Student: The target is an M23 family metallopeptidase from Chryseobacterium.

Target sequence: MQSNNGIFSHNDDYSRYAVDFNMKTGDTITSADDGFVVGVIKDYEYGGNDRKWRDYANYITIYHPESGLFTQYVHLKKDGSFVKVGDAVKRNQPIGLSGATGFASGEHLHFNVLIPEKGKTLKSVPFSFENNLSSQSLKKNMKVTKK

Starting minibinder: QVLEELEELLEEVDDLIDDLEEVSEDDEDEKSAYQKALEYIEKGFRKVAKKNKEKVLKASARYLQKFVKKLDPKFRQEANEEFLIFIYEILSAQ

Predicted complex (target, then binder):
């Protein structure tokens, strides 16, 4: 697995190091580490390969106190979150269901690791997966560390 | 007593949310109200003992999510990003 495999759709500071995983609508997504939920959008139903959908993606955002990182799990299906803002989660805990909402060319999970830059917006950071994970194993054994 | 002050700040955030619902016709007013809510929460955080910061963040996140759900979709991401920056700054402070 490549840590910077977002080269096709990932060319700005927010998404530069994001990774797209092949997943089908309804496939279970798990948390990358212990943390707590700080953002949930789950009510959008549609998406497509058109920039008009950019603001209509469902996603979960989790803060990880040990690393100081945020992870974001994007393109969830409608009502596809098992968690609410404020919930504590454990590494590998099921948190939601993948889909194709928002600006997406098809069914996949868009996964991003973010850190705020002081006085600026969130910035995508390079990361490594523990345990040499594939896209099929992301939902169960994922753990990430910042490079 | 610190917990009591926090509860008052969260009630002020809730009041800000209600005020926005009553008067806002402008996306910039909604964004400004969200930023004010963050400022109130930040003031409360400076008084909170380190052991309670996670609990306070969970409560604050729940109230701020109410704002996020009312914002025009194009501002939802920016509002969430401002909250994440706030979390990081508060939890990473010396």
């Amino acid at each position: 697995m490549q840590s910077n495999n977002g080269i096709f759709s990932h060319n700005d500071d927010y998404s530069r190091y994001a990774v797209d995983f092949n997943m089908k609508t309804g496939d279970t997504i798990t948390s990358a580490d212990d943390g707590f939920v700080v953002g949930v959008i789950k009510d959008y139903e549609y998406g497509g390969n058109d920039r008009k959908w950019r603001d209509y993606a469902n996603y979960i955002t989790i803060y990880h106190p040990e690393s100081g990182l945020f992870t974001q799990y994007v393109h969830l299906k409608k009502d596809g979150s098992f968690v609410k803002v404020g919930d504590a989660v454990k590494r590998n805990q099921p948190i939601g269901l993948s889909g194709a909402t928002g600006f997406a060319s098809g069914e996949h999970l868009h996964f991003n690791v973010l850190i705020p830059e002081k006085g600026k917006t969130l910035k995508s950071v390079p990361f490594s997966f523990e345990n040499n994970l594939s896209s099929q194993s992301l939902k169960k054994n994922m753990k990430v560390t910042k490079k | 007593q610190v917990l009591e002050e926090l509860e008052e700040l969260l009630e002020e955030v809730d009041d800000l949310i209600d005020d926005l619902e009553e008067v806002s016709e402008d996306d910039e007013d909604e964004k400004s109200a969200y930023q004010k809510a963050l400022e109130y929460i930040e003031k409360g955080f400076r008084k909170v003992a380190k052991k309670n910061k996670e609990k306070v963040l969970k409560a604050s996140a729940r109230y701020l999510q109410k704002f996020v759900k009312k914002l025009d979709p194009k501002f939802r991401q920016e509002a969430n990003e401002e909250f994440l920056i706030f979390i990081y700054e508060i939890l990473s402070a010396q």

Tutor: All structures and binding effects here are computed predictions, not experimental measurements.

Student: What does Lys58→His do in the binder's helix 3?

Tutor: Lys58 rests against target Phe36. Computed binding is about level, so the start remains the running best. Histidine meets the same ring, apparently an adequate substitute.

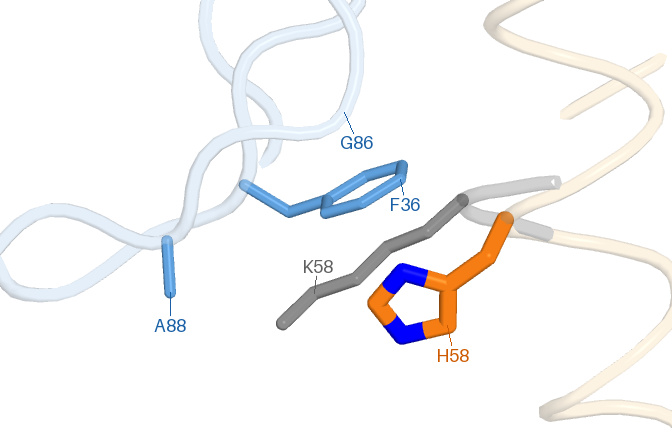
Lys58→His near target Phe36 and Gly86, with the old side chain gray, the new one orange and target residues blue. Only one of the repeated predictions is pictured each time, with dashes for its possible hydrogen bonds; the description keeps to bonds found in a majority of the models.

Student: And Gln65→Asn with Leu84→Tyr?

Tutor: Gln65 touches target Val85 and hydrogen-bonds to the Val40 backbone; Leu84, in helix 4, contacts target Val38, Thr61, Phe70 and Leu122. Computed binding goes up, and both mutations stay. The pose shifts, and Asn65 keeps only the Val85 contact. Tyr84 retains leucine's partners and adds a hydrogen bond to Thr61, a plausible benefit, though neither mutation is isolated.

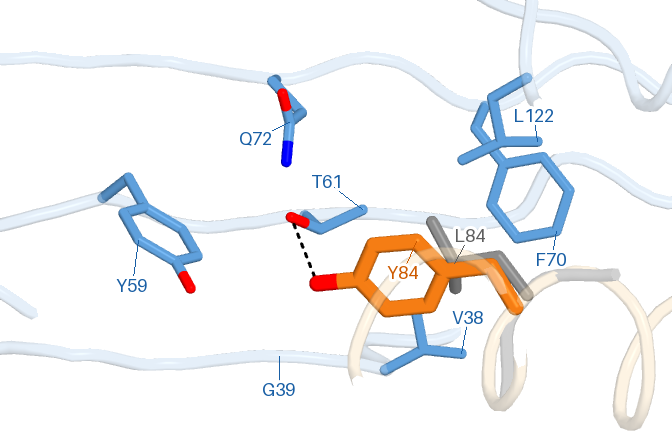
Leu84→Tyr among target Val38, Thr61, Phe70 and Leu122.

Student: What about Gln77→Ile, Glu81→Gln and Ile87→Val, along helix 4?

Tutor: Gln77 grazes target Tyr14, Glu81 lies against target Tyr14 and Leu122, and Ile87 brushes target Val38 and Tyr63. The predicted effect is negative, so the mutant is dropped. Ile77 reaches target Phe8 and the others keep their partners, but contacts lost elsewhere with target Ile41 and Tyr63 may outweigh that.

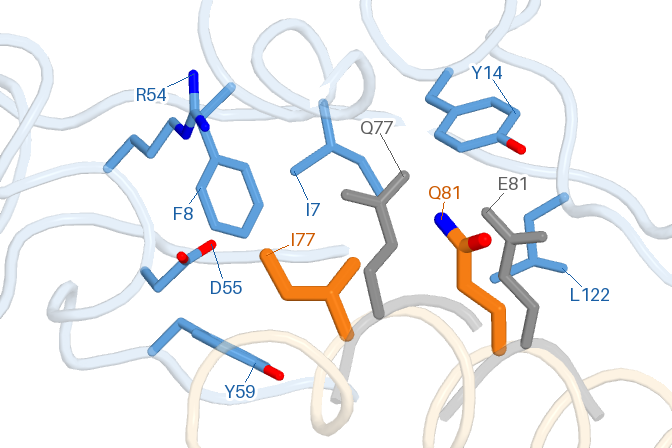
Glu81→Gln and Gln77→Ile near target Phe8, Tyr14 and Leu122.

Student: How does Leu91→Met fare?

Tutor: Leu91, late in helix 4, leans on target Tyr63. The mutant is predicted to bind more tightly and becomes the running best. Flexible methionine may fit that ring better, and contacts appear elsewhere with target Val38, Val85 and Pro116.

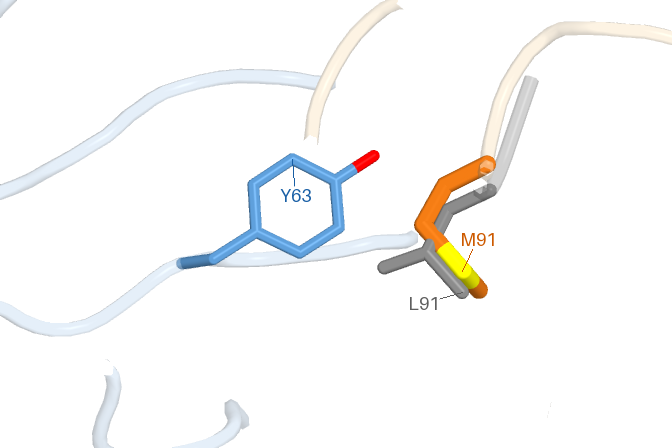
Leu91→Met beside target Tyr63.

Student: What happens with Tyr84→Val, Ile87→Val and Tyr88→His?

Tutor: All three original residues touch target Phe70. Tyr84 also bonds to target Thr61, Ile87 meets target Tyr63, and Tyr88 covers target Gly68, Ile115 and Pro116. Computed binding goes down, and none is kept. Val84 loses target Val38 and Thr61, and His88 loses Gly68, suggesting that the smaller side chains together underfill this surface.

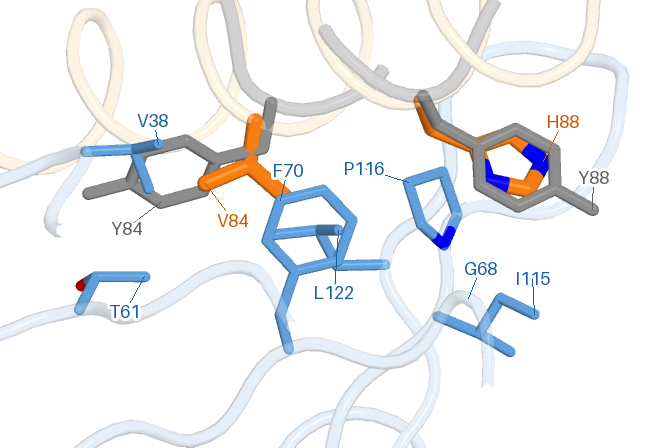
Tyr84→Val and Tyr88→His near target Thr61, Phe70 and Ile115.

Student: And Leu57→Lys with Glu81→Gln?

Tutor: Leu57, in helix 3, sits on target Phe36, and Glu81 on target Tyr14 and Leu122. Predicted binding hardly moves, so the running best stands. Lys57 only skims Phe36 and Gln81 loses Leu122, perhaps offset by new contacts elsewhere, including binder Met91 with Phe36.

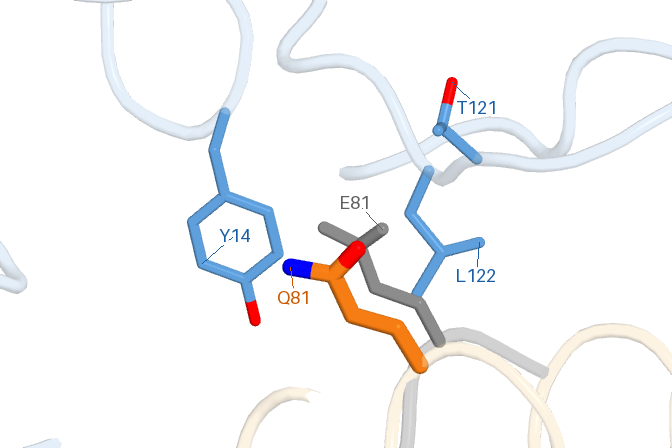
Glu81→Gln near target Tyr14 and Leu122.

Student: What does Asn80→His do?

Tutor: Asn80, in helix 4, hydrogen-bonds to target Tyr59. The predicted effect is neutral, and the mutant is set aside. Histidine keeps the bond and adds packing against target Ile41 and Tyr59, but binder Lys69 and Arg76 leave Ile41, possibly an even trade.

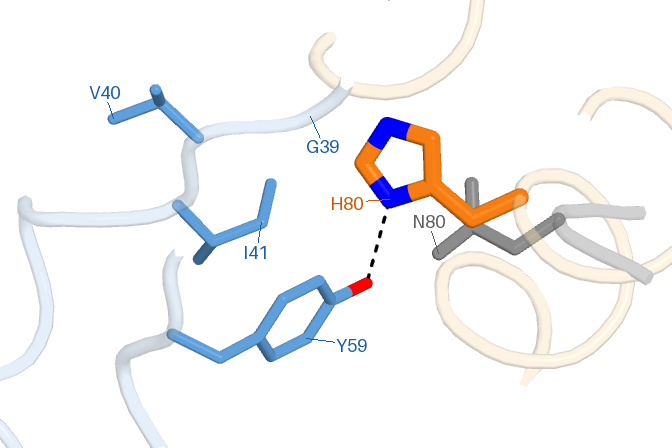
Asn80→His beside target Ile41 and Tyr59.

Student: Suppose Lys58→Arg, Asn80→His and Tyr88→His come together?

Tutor: Lys58 now only grazes target Phe36 and Gly86, Asn80 bonds to target Tyr59, and Tyr88 covers target Gly68, Phe70, Ile115 and Pro116. This is a predicted gain, and all three carry forward. Arg58 lies on Phe36 and hydrogen-bonds to the Gly86 backbone, His80 adds target Gly39 and Ile41, and His88 gives up Gly68. Arginine's long reach and hydrogen-bond donors may help, but the credit belongs to the combination.

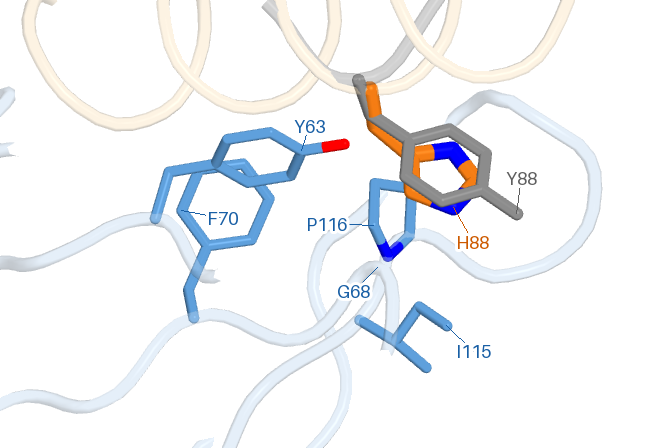
Tyr88→His near target Phe70, Ile115 and Pro116.

Student: What about Arg58→Tyr, Arg76→Lys and Gln77→Asn?

Tutor: The original residues hydrogen-bond to target Gly86, Tyr44 and Tyr14, respectively. Computed binding goes down sharply, leaving the running best unchanged. All three bonds vanish, and a new one from Asn77 to target Tyr59 apparently cannot compensate.

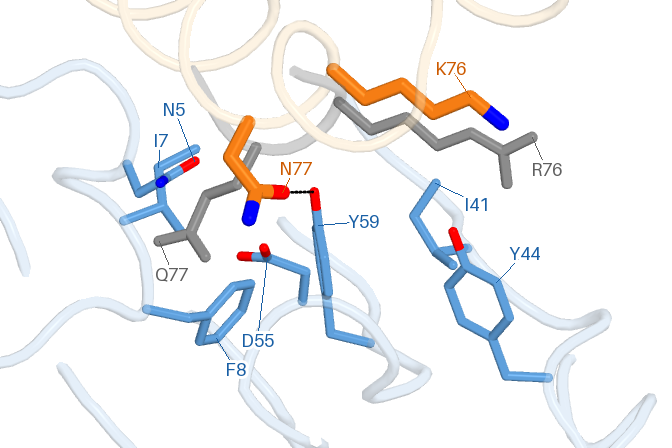
Gln77→Asn and Arg76→Lys near target Phe8, Tyr44 and Tyr59.

Student: And Arg76→Asn with His80→Glu, in helix 4?

Tutor: Arg76 bonds to target Tyr44, while His80 contacts target Gly39, Ile41 and Tyr59. The predicted loss is large, and both mutations are discarded. The mutant cannot be placed reliably on the target, so there are no new contacts to explain the result.

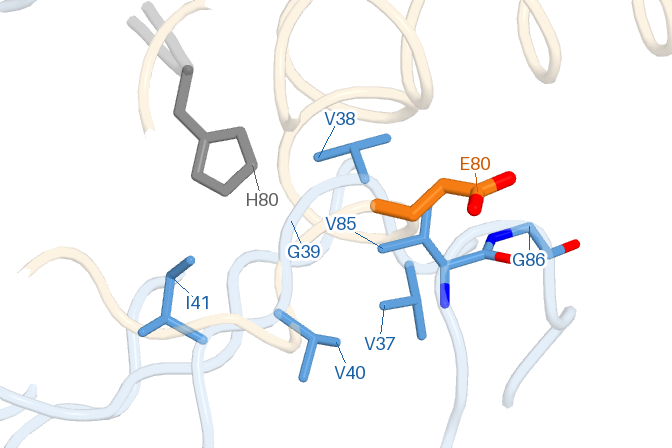
His80→Glu near target Gly39 and Ile41, with the mutant overlaid on the running best's pose.

Student: How do Arg58→Thr and Arg76→Tyr fare?

Tutor: The arginines bond to the target's Gly86 backbone and Tyr44. This mutant is predicted to bind more weakly and is not kept. Thr58 touches target Phe36 and Gly86, and Tyr76 meets target Ile41, but this packing probably fails to replace the lost hydrogen bonds.

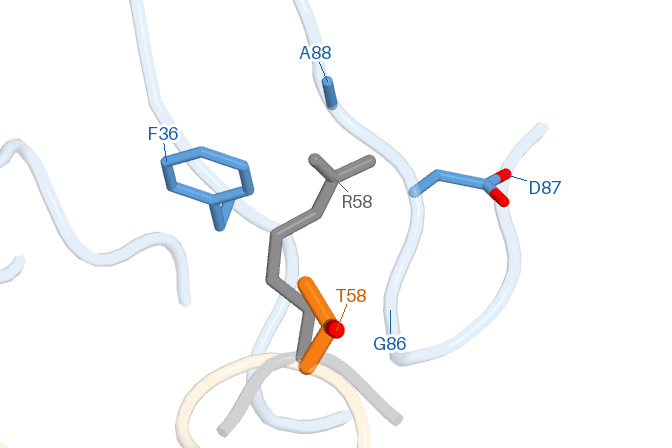
Arg58→Thr beside target Phe36 and Gly86.

Student: What comes of Arg58→Glu, Pro73→Leu and Ile87→Met?

Tutor: Arg58 holds target Phe36 and Gly86. Pro73, early in helix 4, meets target Tyr44 and Tyr56, and Ile87 contacts target Val38, Tyr63 and Phe70. The predicted effect is strongly negative, so none stays. Glu58 loses the Gly86 bond, Leu73 gains a backbone bond to Tyr44 but leaves Tyr56, and Met87 trades Tyr63 and Phe70 for Phe36. Any of these could contribute.

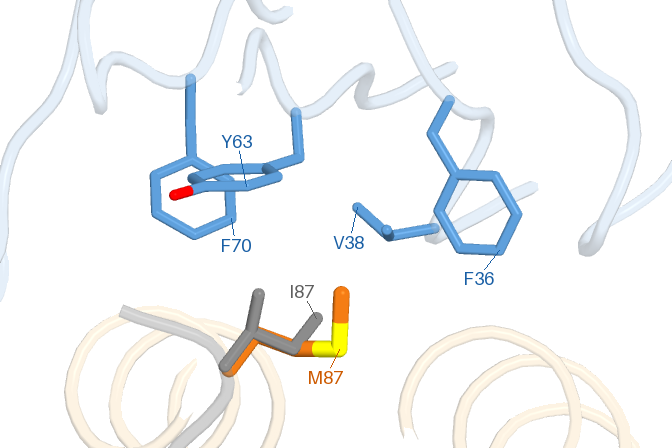
Ile87→Met among target Phe36, Val38, Tyr63 and Phe70.

Student: And Phe83→Leu?

Tutor: Phe83, in helix 4, makes only glancing contact with target Val38. Computed binding goes up, making this the running best. Leucine's contact is just as faint, so direct packing does not explain it. Binder Asn65 gains a hydrogen bond to the Val38 backbone, perhaps because the smaller side chain lets the binder settle differently.

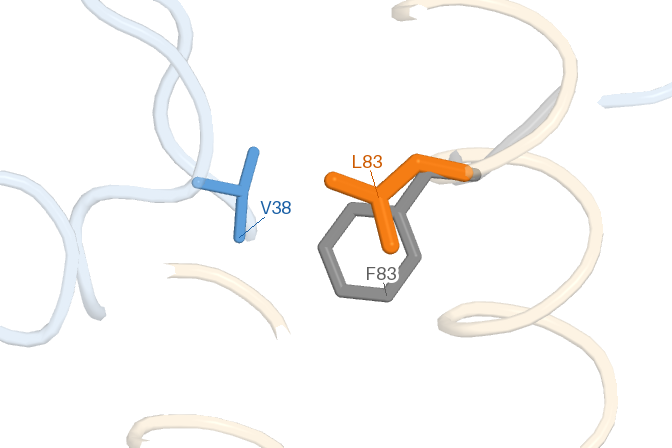
Phe83→Leu beside target Val38.

Student: What about Ser32→Lys with Lys74→Glu?

Tutor: Ser32, in helix 2, has no lasting target contact, and Lys74, in helix 4, brushes target Asp55. Computed binding is essentially unchanged, and neither mutation is kept. The replacements stay equally peripheral, which probably makes their charges unimportant.

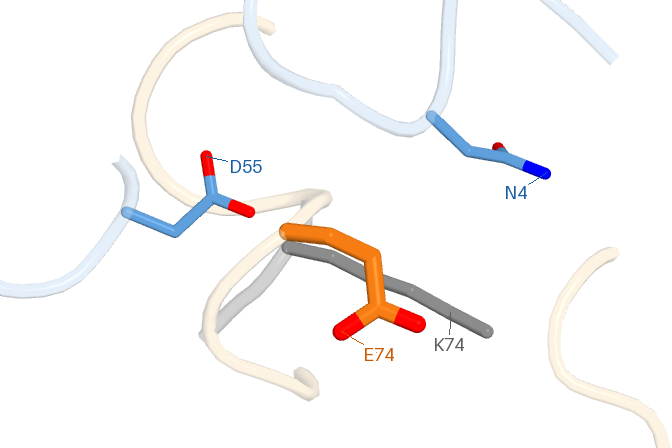
Lys74→Glu near target Asn4 and Asp55.

Student: And Leu10→Lys with Lys69→Thr?

Tutor: Neither Leu10, in helix 1, nor Lys69, in helix 3, consistently touches the target. There is no clear predicted gain or loss, so the running best stands. Lys10 stays out of contact and Thr69 skims target Val40 and Ile41, probably too lightly to matter.

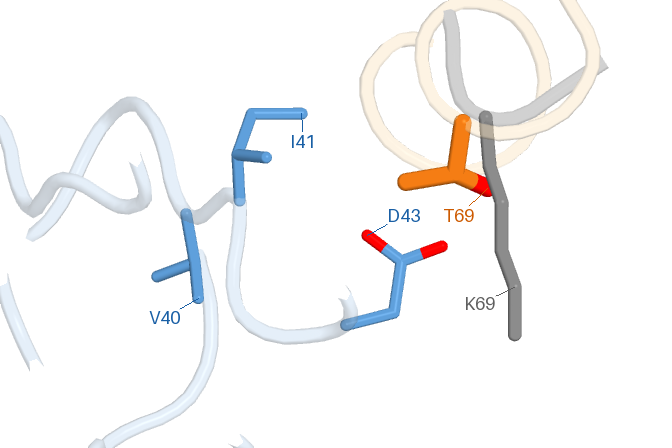
Lys69→Thr near target Val40, Ile41 and Asp43.

Student: Which design is best overall?

Tutor: The one carrying Lys58→Arg, Gln65→Asn, Asn80→His, Phe83→Leu, Leu84→Tyr, Tyr88→His and Leu91→Met. It is predicted to bind far more tightly than the start, with a confidently modelled interface.

Its sequence: QVLEELEELLEEVDDLIDDLEEVSEDDEDEKSAYQKALEYIEKGFRKVAKKNKEKVLRASARYLNKFVKKLDPKFRQEAHEELYIFIHEIMSAQ

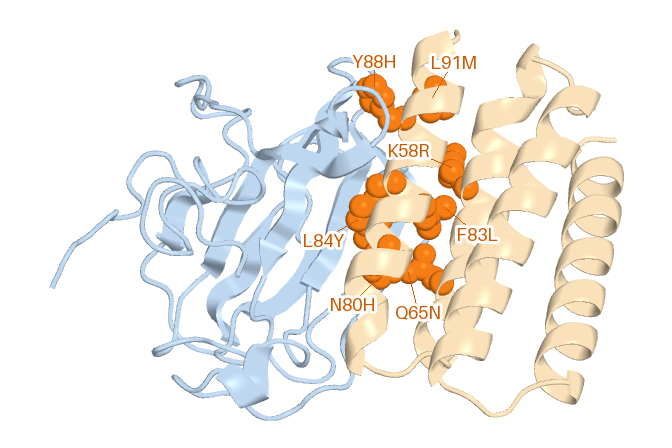
The final complex, with the target pale blue, the binder pale orange and side chains that differ from the start as orange spheres.

Student: So what does this target want from a binder?

Tutor: The predictions favor a well-filled hydrophobic patch around target Val38, Tyr63, Phe70 and Leu122. On the binder, that means a large ring able to hydrogen-bond at 84, isoleucine at 87, methionine at 91 and a ring at 88, with leucine preferred over phenylalanine at the marginal position 83.

Around that patch, they favor hydrogen bonds: binder Arg58 and Asn65 to the target backbone, binder Arg76 to target Tyr44, and binder His80 to target Tyr59. They argue against shrinking binder positions 84 and 87 or replacing either arginine, although those warnings all come from mutants carrying several mutations at once.